Scientist: The target is a DUF3168 domain-containing protein from Clostridium, with this sequence: MSKTIELRKLIVKLLKEVNKSVFYENANDKAEYPYIVYNLDNMNTVNYPRNDIILTIDVWDRNKDTVTVETLADKIEDILNMLNKPNEKSFPTFYLEDRMSIDDEDPLIRRRQLKFKIENYYIGG
The starting design is a 65-residue minibinder: MSESRAGRRARERELNARQWAIRNKEFAEAEKLLAELRAAGGSREDLRALLREYFEKILEEFAKL

Backbone model:
Amino acid sequence: MSKTIELRKLIVKLLKEVNKSVFYENANDKAEYPYIVYNLDNMNTVNYPRNDIILTIDVWDRNKDTVTVETLADKIEDILNMLNKPNEKSFPTFYLEDRMSIDDEDPLIRRRQLKFKIENYYIGG
Amino acid sequence: MSESRAGRRARERELNARQWAIRNKEFAEAEKLLAELRAAGGSREDLRALLREYFEKILEEFAKL
């Protein structure tokens, strides 16, 4: 299994501890609030022993207040920041780089974006 | 006496921070040694073995926390 797919499986598993609704890249048109969308972007060329990746996580809610969206963002931060998740072939680590509120044209839409740097040390096949 | 949910979360955050310090130290050393081994003509198998030693070293240190 590719290291990218293994990393996505890990991320989905961790995010589903926070919220049942988790999407890669885009939510579908039937997504119900609250939901989480995540994206992965490679920062540099893959060089042994480490692959650097930016994980961007958006938490979406539609609500009169921000309690739900902030609570979910806090839980994501608590779970992922400074996390080490080694397995037999790799040692992905997560570090929080940024957290921001993003405004929407609809004032009831609540969006929090977190960016984590993933440093994935891997032994290879 | 059982640990509260809030107390467990705080302990987990502290554990992550301590593990992070260990991980930073050990991988900085590993990267230096890997670069030296590569420059000395080490094989891919040699590089893998060295990195695995550091995975194991870090996990042993985590177990002591």
Every structure and outcome we discuss here is computed by a structural model, not measured; the effects are likely but unverified.
The first candidate carries R5E and R48K, one mutation on each of the binder's two helices. How does it fare against the target compared with the starting design?

Colleague: It is predicted to fare better, so it becomes the best design so far. On helix 1, R5 has no steady contact with the target, while E5 forms a salt bridge with the target's K75. On helix 2, R48 packs on I123 in the target's C-terminal loop and hydrogen-bonds to its backbone; K48 keeps the packing but loses that hydrogen bond. The new pairing of opposite charges at E5 may help, but the two mutations come together, so neither can take the credit.

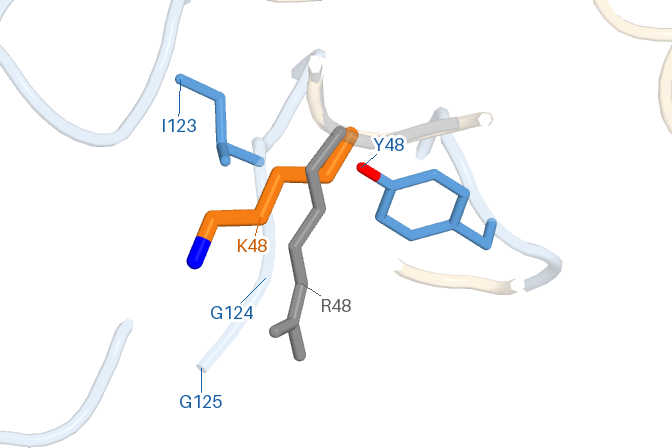
Close-up of R48K, with the old side chain gray, the new one orange and the target's Y48, I123, G124 and G125 blue. Dashes in these pictures mark polar contacts in a single prediction; the description keeps to bonds found in a majority of the models.

Scientist: Next, N16R on helix 1 with E56A on helix 2. If we make both, do we lose affinity?

Colleague: No, the model expects us to gain it, and both mutations are carried forward. N16 hydrogen-bonds to the backbone of the target's N81 and packs on M82. R16 reaches more: its side chain hydrogen-bonds to the backbone of D78, I79 and N81, and it packs on I79 and M82. A long side chain with several hydrogen-bonding groups plausibly suits this stretch of exposed backbone. Position 56 touches nothing steadily before or after. The E5 salt bridge with K75 disappears in this model, so the gain comes despite that loss.

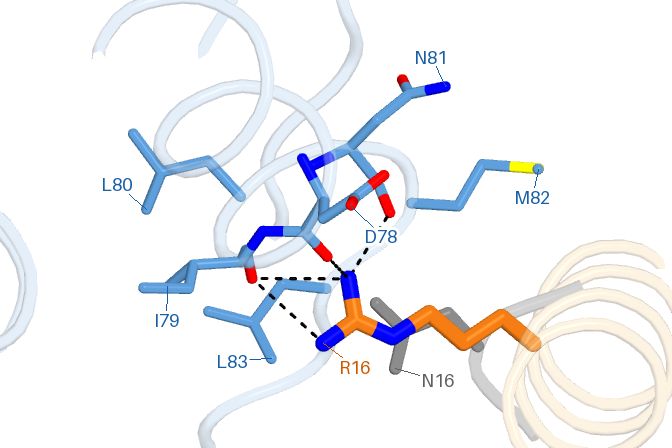
Close-up of N16R beside the target's D78, I79, L80, N81, M82 and L83.

Scientist: Now R23Y, in the middle of helix 1, together with L47H near the start of helix 2. Is the pair harmful or helpful to the complex?

Colleague: Harmful, by the prediction, so the best design so far stays as it was. R23 sits over the target's strands, with a salt bridge to E119 and a hydrogen bond to T93. Y23 packs on F91, T93 and Y121 and still hydrogen-bonds to E119, but it carries no positive charge to pair with that acid. That lost charge pairing is a likely reason. L47 hardly meets the target's Y48, whereas H47 packs on it, which evidently doesn't make up the difference. The separate effects are not resolved.

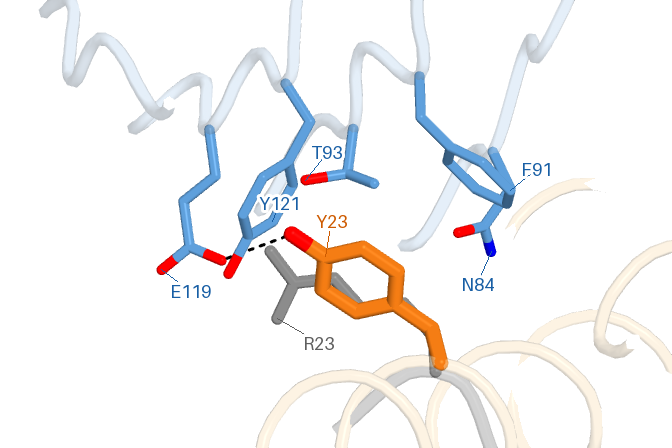
Close-up of R23Y beside the target's N84, F91, T93, E119 and Y121.

Scientist: Then W20R on helix 1 with F62M near the end of helix 2. What is the net effect on binding?

Colleague: A net loss in predicted binding, and neither mutation is kept. W20 lies across the target's M82, T93, F94 and Y95; R20 packs only on Y95. F62 packs on N84 and F91, while M62 makes only slight contact with them. Swapping a broad aromatic ring for a charged chain on a largely greasy patch probably costs something, but the model can't divide the loss between the two positions.

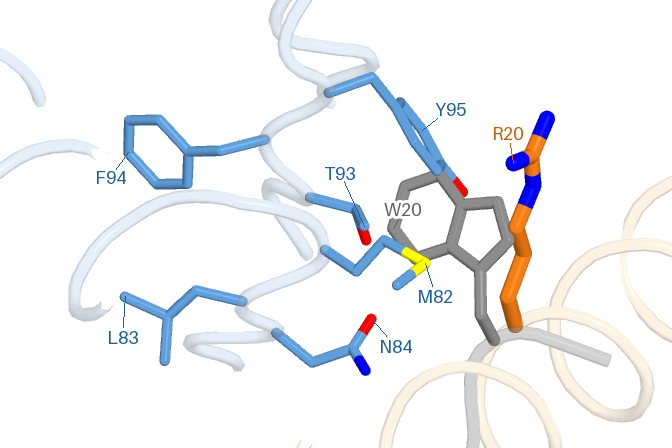
Close-up of W20R beside the target's M82, L83, N84, T93, F94 and Y95.

Scientist: What about R9V, toward the start of helix 1, plus L59Q on helix 2? Does that candidate bind the target less effectively?

Colleague: No, it is predicted to be about equally effective, and the best design so far is unchanged. R9 forms a salt bridge with the target's D78, and V9, having no charge, scarcely meets that residue. L59 packs on P86 in a target loop, and Q59 still does. The salt bridge seems to add little here, though a small offsetting effect from L59Q can't be excluded.

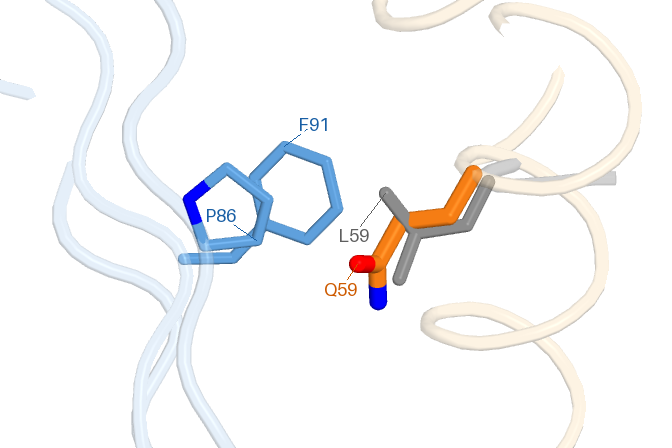
Close-up of L59Q beside the target's P86 and F91.

Scientist: F55M is a single mutation on helix 2. What consequence does it have for binding?

Colleague: Practically none, according to the model, so F55 stays. F55 packs on the target's S90, F91, Y121 and I123. M55 keeps all of those except Y121. Methionine is also large and greasy, which may be why it can stand in for phenylalanine here.

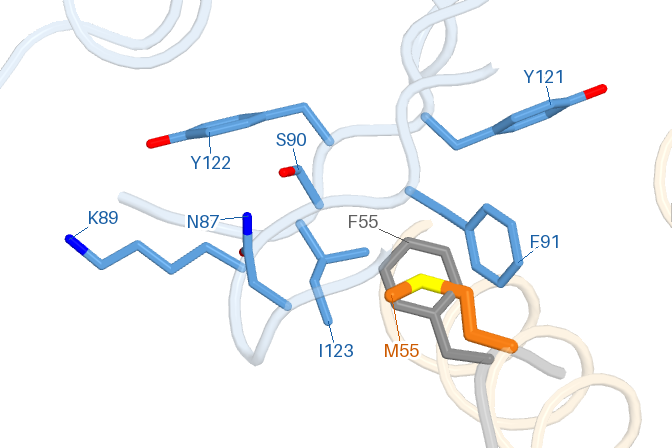
Close-up of F55M beside the target's N87, K89, S90, F91, Y121, Y122 and I123.

Scientist: Next come Q19N on helix 1 and I58W on helix 2. How does this candidate compare with the best design so far?

Colleague: It is predicted to fare far worse, and it is dropped. Q19 lies close to the target's N84 with little real contact; at N19 the binder's own backbone hydrogen-bonds to N84. I58 packs on F91, and W58 does too, so the listed contact survives. The contacts alone don't explain so large a drop. Tryptophan is much bulkier than isoleucine, and the space may not accommodate it, but Q19N is present as well.

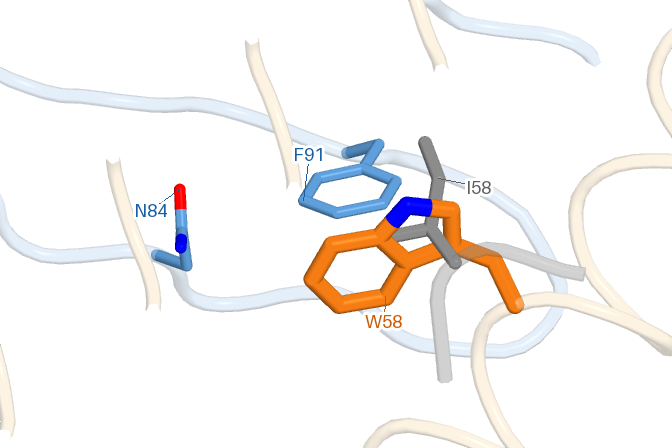
Close-up of I58W beside the target's N84 and F91.

Scientist: If we make R13E and F27L, both on helix 1, do we lose affinity?

Colleague: Yes, the predicted affinity falls a great deal, and the best design so far stands. R13 forms a salt bridge with the target's D78, whereas E13 ends up near another acid, D98, where like charges should repel. F27 packs on F91 and Y121; L27 keeps only Y121. The binder also settles in a different pose, so contacts are hard to compare one for one, and the damage can't be assigned to either mutation from this candidate.

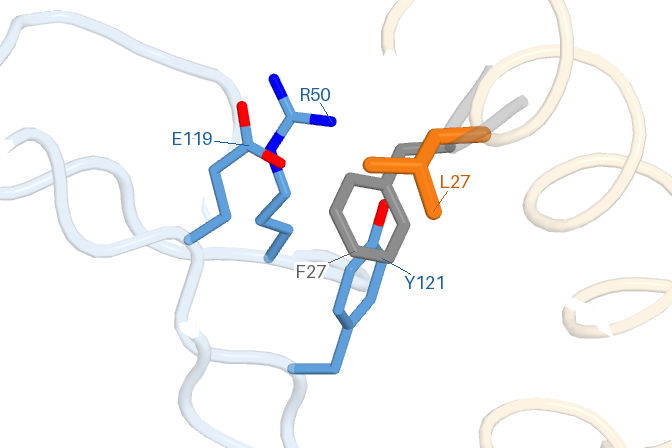
Close-up of F27L, with the old binder laid onto the new pose, beside the target's R50, E119 and Y121.

Scientist: Back to position 20, this time with W20F alone. Is it harmful or helpful?

Colleague: Helpful, by the prediction, and F20 is carried forward in the new best design so far. W20 packs on the target's M82, T93, F94 and Y95. F20 keeps M82, T93 and Y95 and gives up F94. Nearby, the binder's A17 now packs on M82 and R23 on Y121. A smaller aromatic ring may simply fit this patch more comfortably, though the contacts don't prove it.

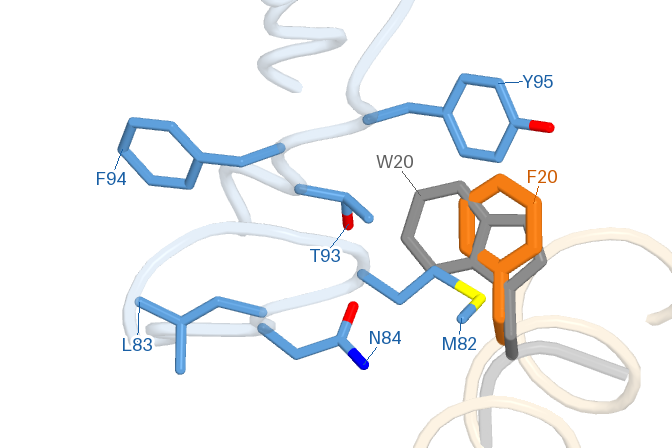
Close-up of W20F beside the target's M82, L83, N84, T93, F94 and Y95.

Scientist: A21E on helix 1 with F62L on helix 2: what is the net effect?

Colleague: A net loss in predicted binding, so both are left out. Position 21 has no steady contact with the target, whether alanine or glutamate. F62 packs on N84 and F91, but L62 only grazes N84. The smaller, non-aromatic side chain covering less of the target is a reasonable suspect, although A21E hasn't been separated from it.

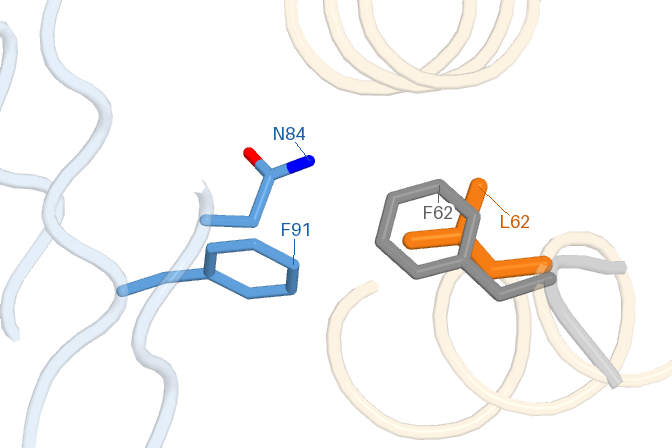
Close-up of F62L beside the target's N84 and F91.

Scientist: Now I58N by itself on helix 2. Does it render the binder less effective?

Colleague: Yes, far less effective in the model's view, so I58 remains. I58 packs on the target's F91. N58 loses that and comes only marginally near Y95, in a pose that has changed. A polar side chain is a poor partner for an aromatic ring, which probably contributes.

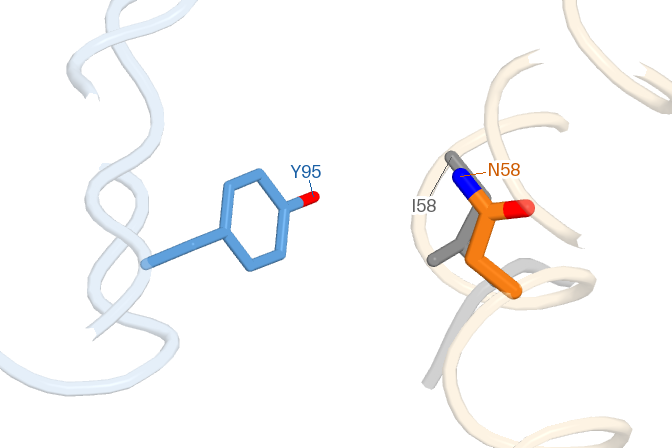
Close-up of I58N, with the old binder laid onto the new pose, beside the target's Y95.

Scientist: And E31D, on helix 1? What consequence does it have?

Colleague: Little or none is predicted, and E31 is kept. E31 forms a salt bridge with the target's R50, hydrogen-bonds to Y121, and packs on Y121 and P49. D31 preserves everything but the P49 packing. Aspartate carries the same negative charge on a shorter chain, which likely explains the tie.

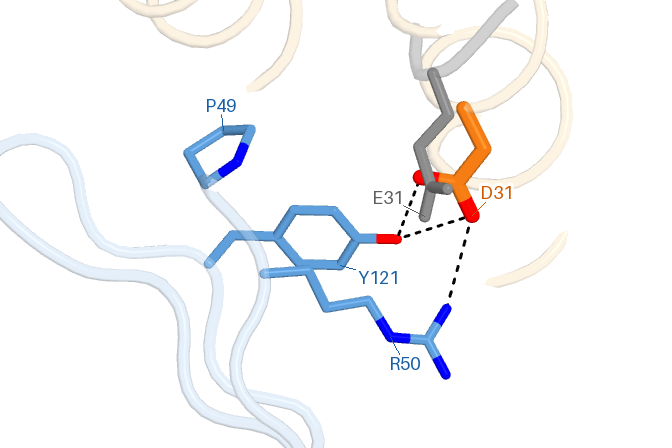
Close-up of E31D beside the target's P49, R50 and Y121.

Scientist: F55M returns, now joined by L59M, also on helix 2. How does the pair fare?

Colleague: About equally well, by the prediction, so the best design so far doesn't change. As before, M55 retains S90, F91 and I123 but not Y121. L59 packs on P86 and F91, and M59 holds on to P86 alone. Both replacements remain greasy and flexible, which may be enough at these two positions.

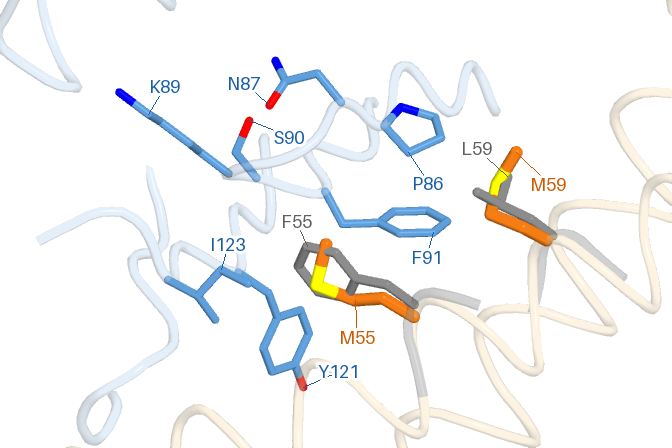
Close-up of F55M and L59M beside the target's P86, N87, K89, S90, F91, Y121 and I123.

Scientist: L51F is on the same helix, facing the target's loops. Do we lose affinity?

Colleague: Yes, the computed affinity drops sharply, and L51 stays. L51 packs on P49 and I123. F51 packs on both and adds Y121 and Y122, so its own contacts don't explain the result. Perhaps the larger ring crowds its surroundings: the binder's A17, E31 and K48 each lose a packing contact.

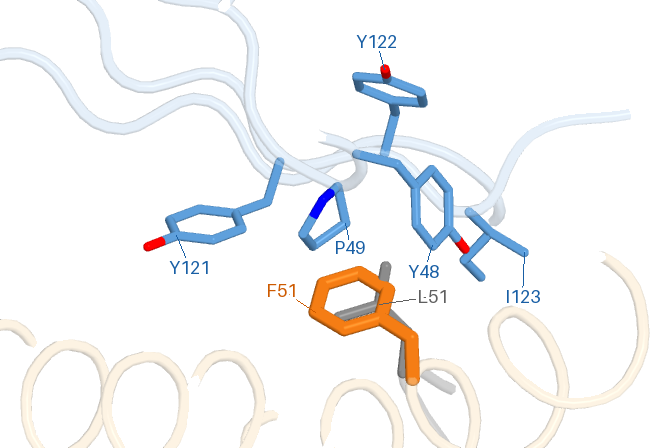
Close-up of L51F beside the target's Y48, P49, Y121, Y122 and I123.

Scientist: R9N tests position 9 alone. Harmful or helpful?

Colleague: Neither; it is predicted to be roughly neutral, and R9 is retained. R9 has its salt bridge with the target's D78, while N9, uncharged and shorter, has no steady contact. As with R9V, losing this charge pair appears to cost little.

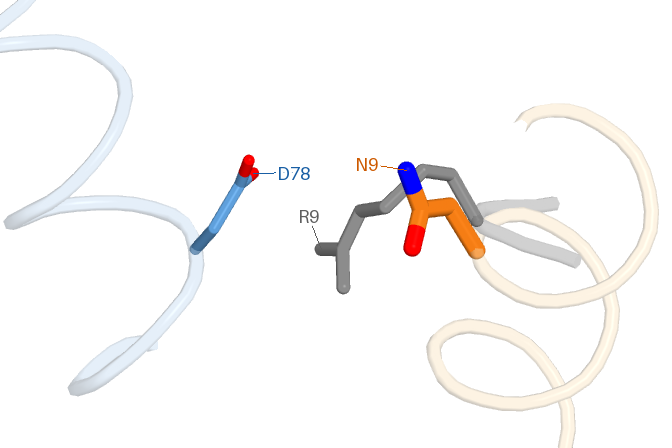
Close-up of R9N beside the target's D78.

Scientist: F27L again, without R13E. What is the net effect on binding?

Colleague: A large net loss in predicted binding, so F27 stays. F27 packs on both F91 and Y121 on the target's strands; L27 keeps only Y121. This time the mutation stands alone, so the loss is its own. An aromatic ring seems to matter between these two aromatic residues.

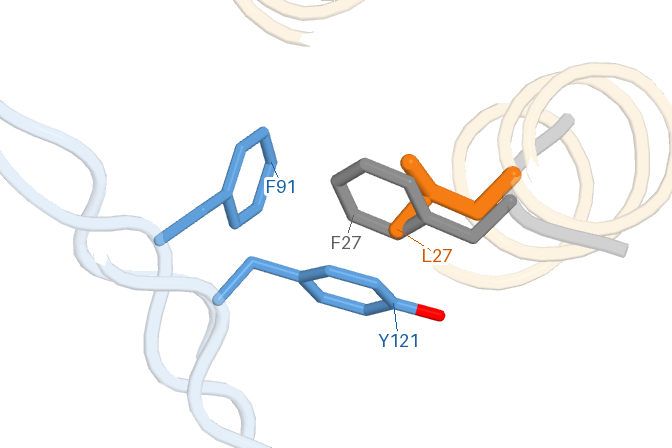
Close-up of F27L beside the target's F91 and Y121.

Scientist: L34M, near the end of helix 1, with L47M on helix 2: is the binder less effective?

Colleague: No, about equally effective in the prediction, and neither is adopted. L34 packs on the target's P49, and M34 packs on P49 and Y48. Position 47 stays at the fringe of Y48 either way. One greasy side chain replaces another at both sites, consistent with little change.

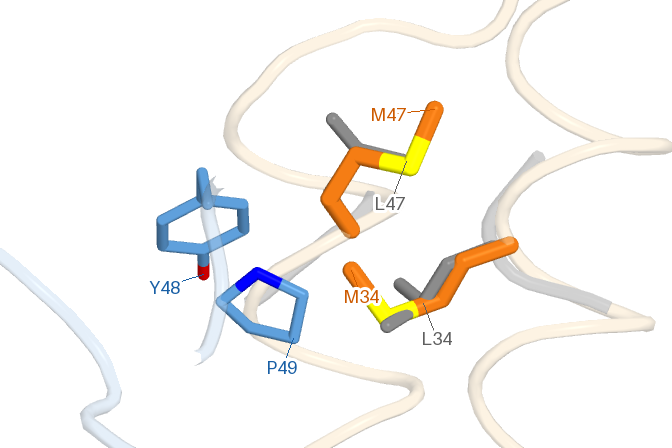
Close-up of L34M and L47M beside the target's Y48 and P49.

Scientist: So which design is the overall best?

Colleague: The one carrying R5E, N16R, W20F, R48K and E56A, predicted to bind far better than the starting design: MSESEAGRRARERELRARQFAIRNKEFAEAEKLLAELRAAGGSREDLKALLREYFAKILEEFAKL

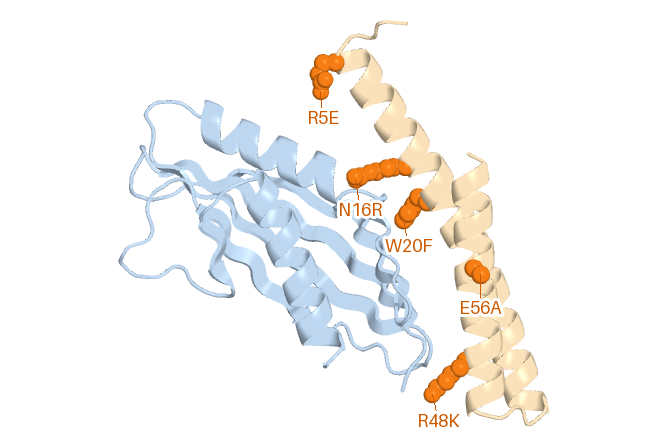
The whole final complex, target pale blue and binder pale orange, with the side chains that differ from the start as orange spheres.

Scientist: What does this target want from a binder?

Colleague: The predictions favor a greasy center on the target's strands, framed by a few polar contacts. F27 is the clearest requirement: keep it aromatic, against F91 and Y121. Keep I58 too, since asparagine alone is far worse and tryptophan fares badly in company. L51 should stay leucine, not phenylalanine. Position 20 favors phenylalanine over tryptophan, and arginine looks unwise. F62 is probably best left aromatic, though both replacements were tested alongside other mutations.

Around that center, R16 suits the exposed backbone from D78 to N81, and R23 suits E119, with the doubt that their mutations were paired. Position 31 needs a negative charge for R50, and either acid serves. Positions 55, 59, 34 and 47 tolerate methionine, and 9 can lose its charge. What to avoid is a polar side chain against F91, extra bulk at 51 and probably 58, and the assumption that more contacts mean tighter predicted binding: L51F gains contacts and still does far worse.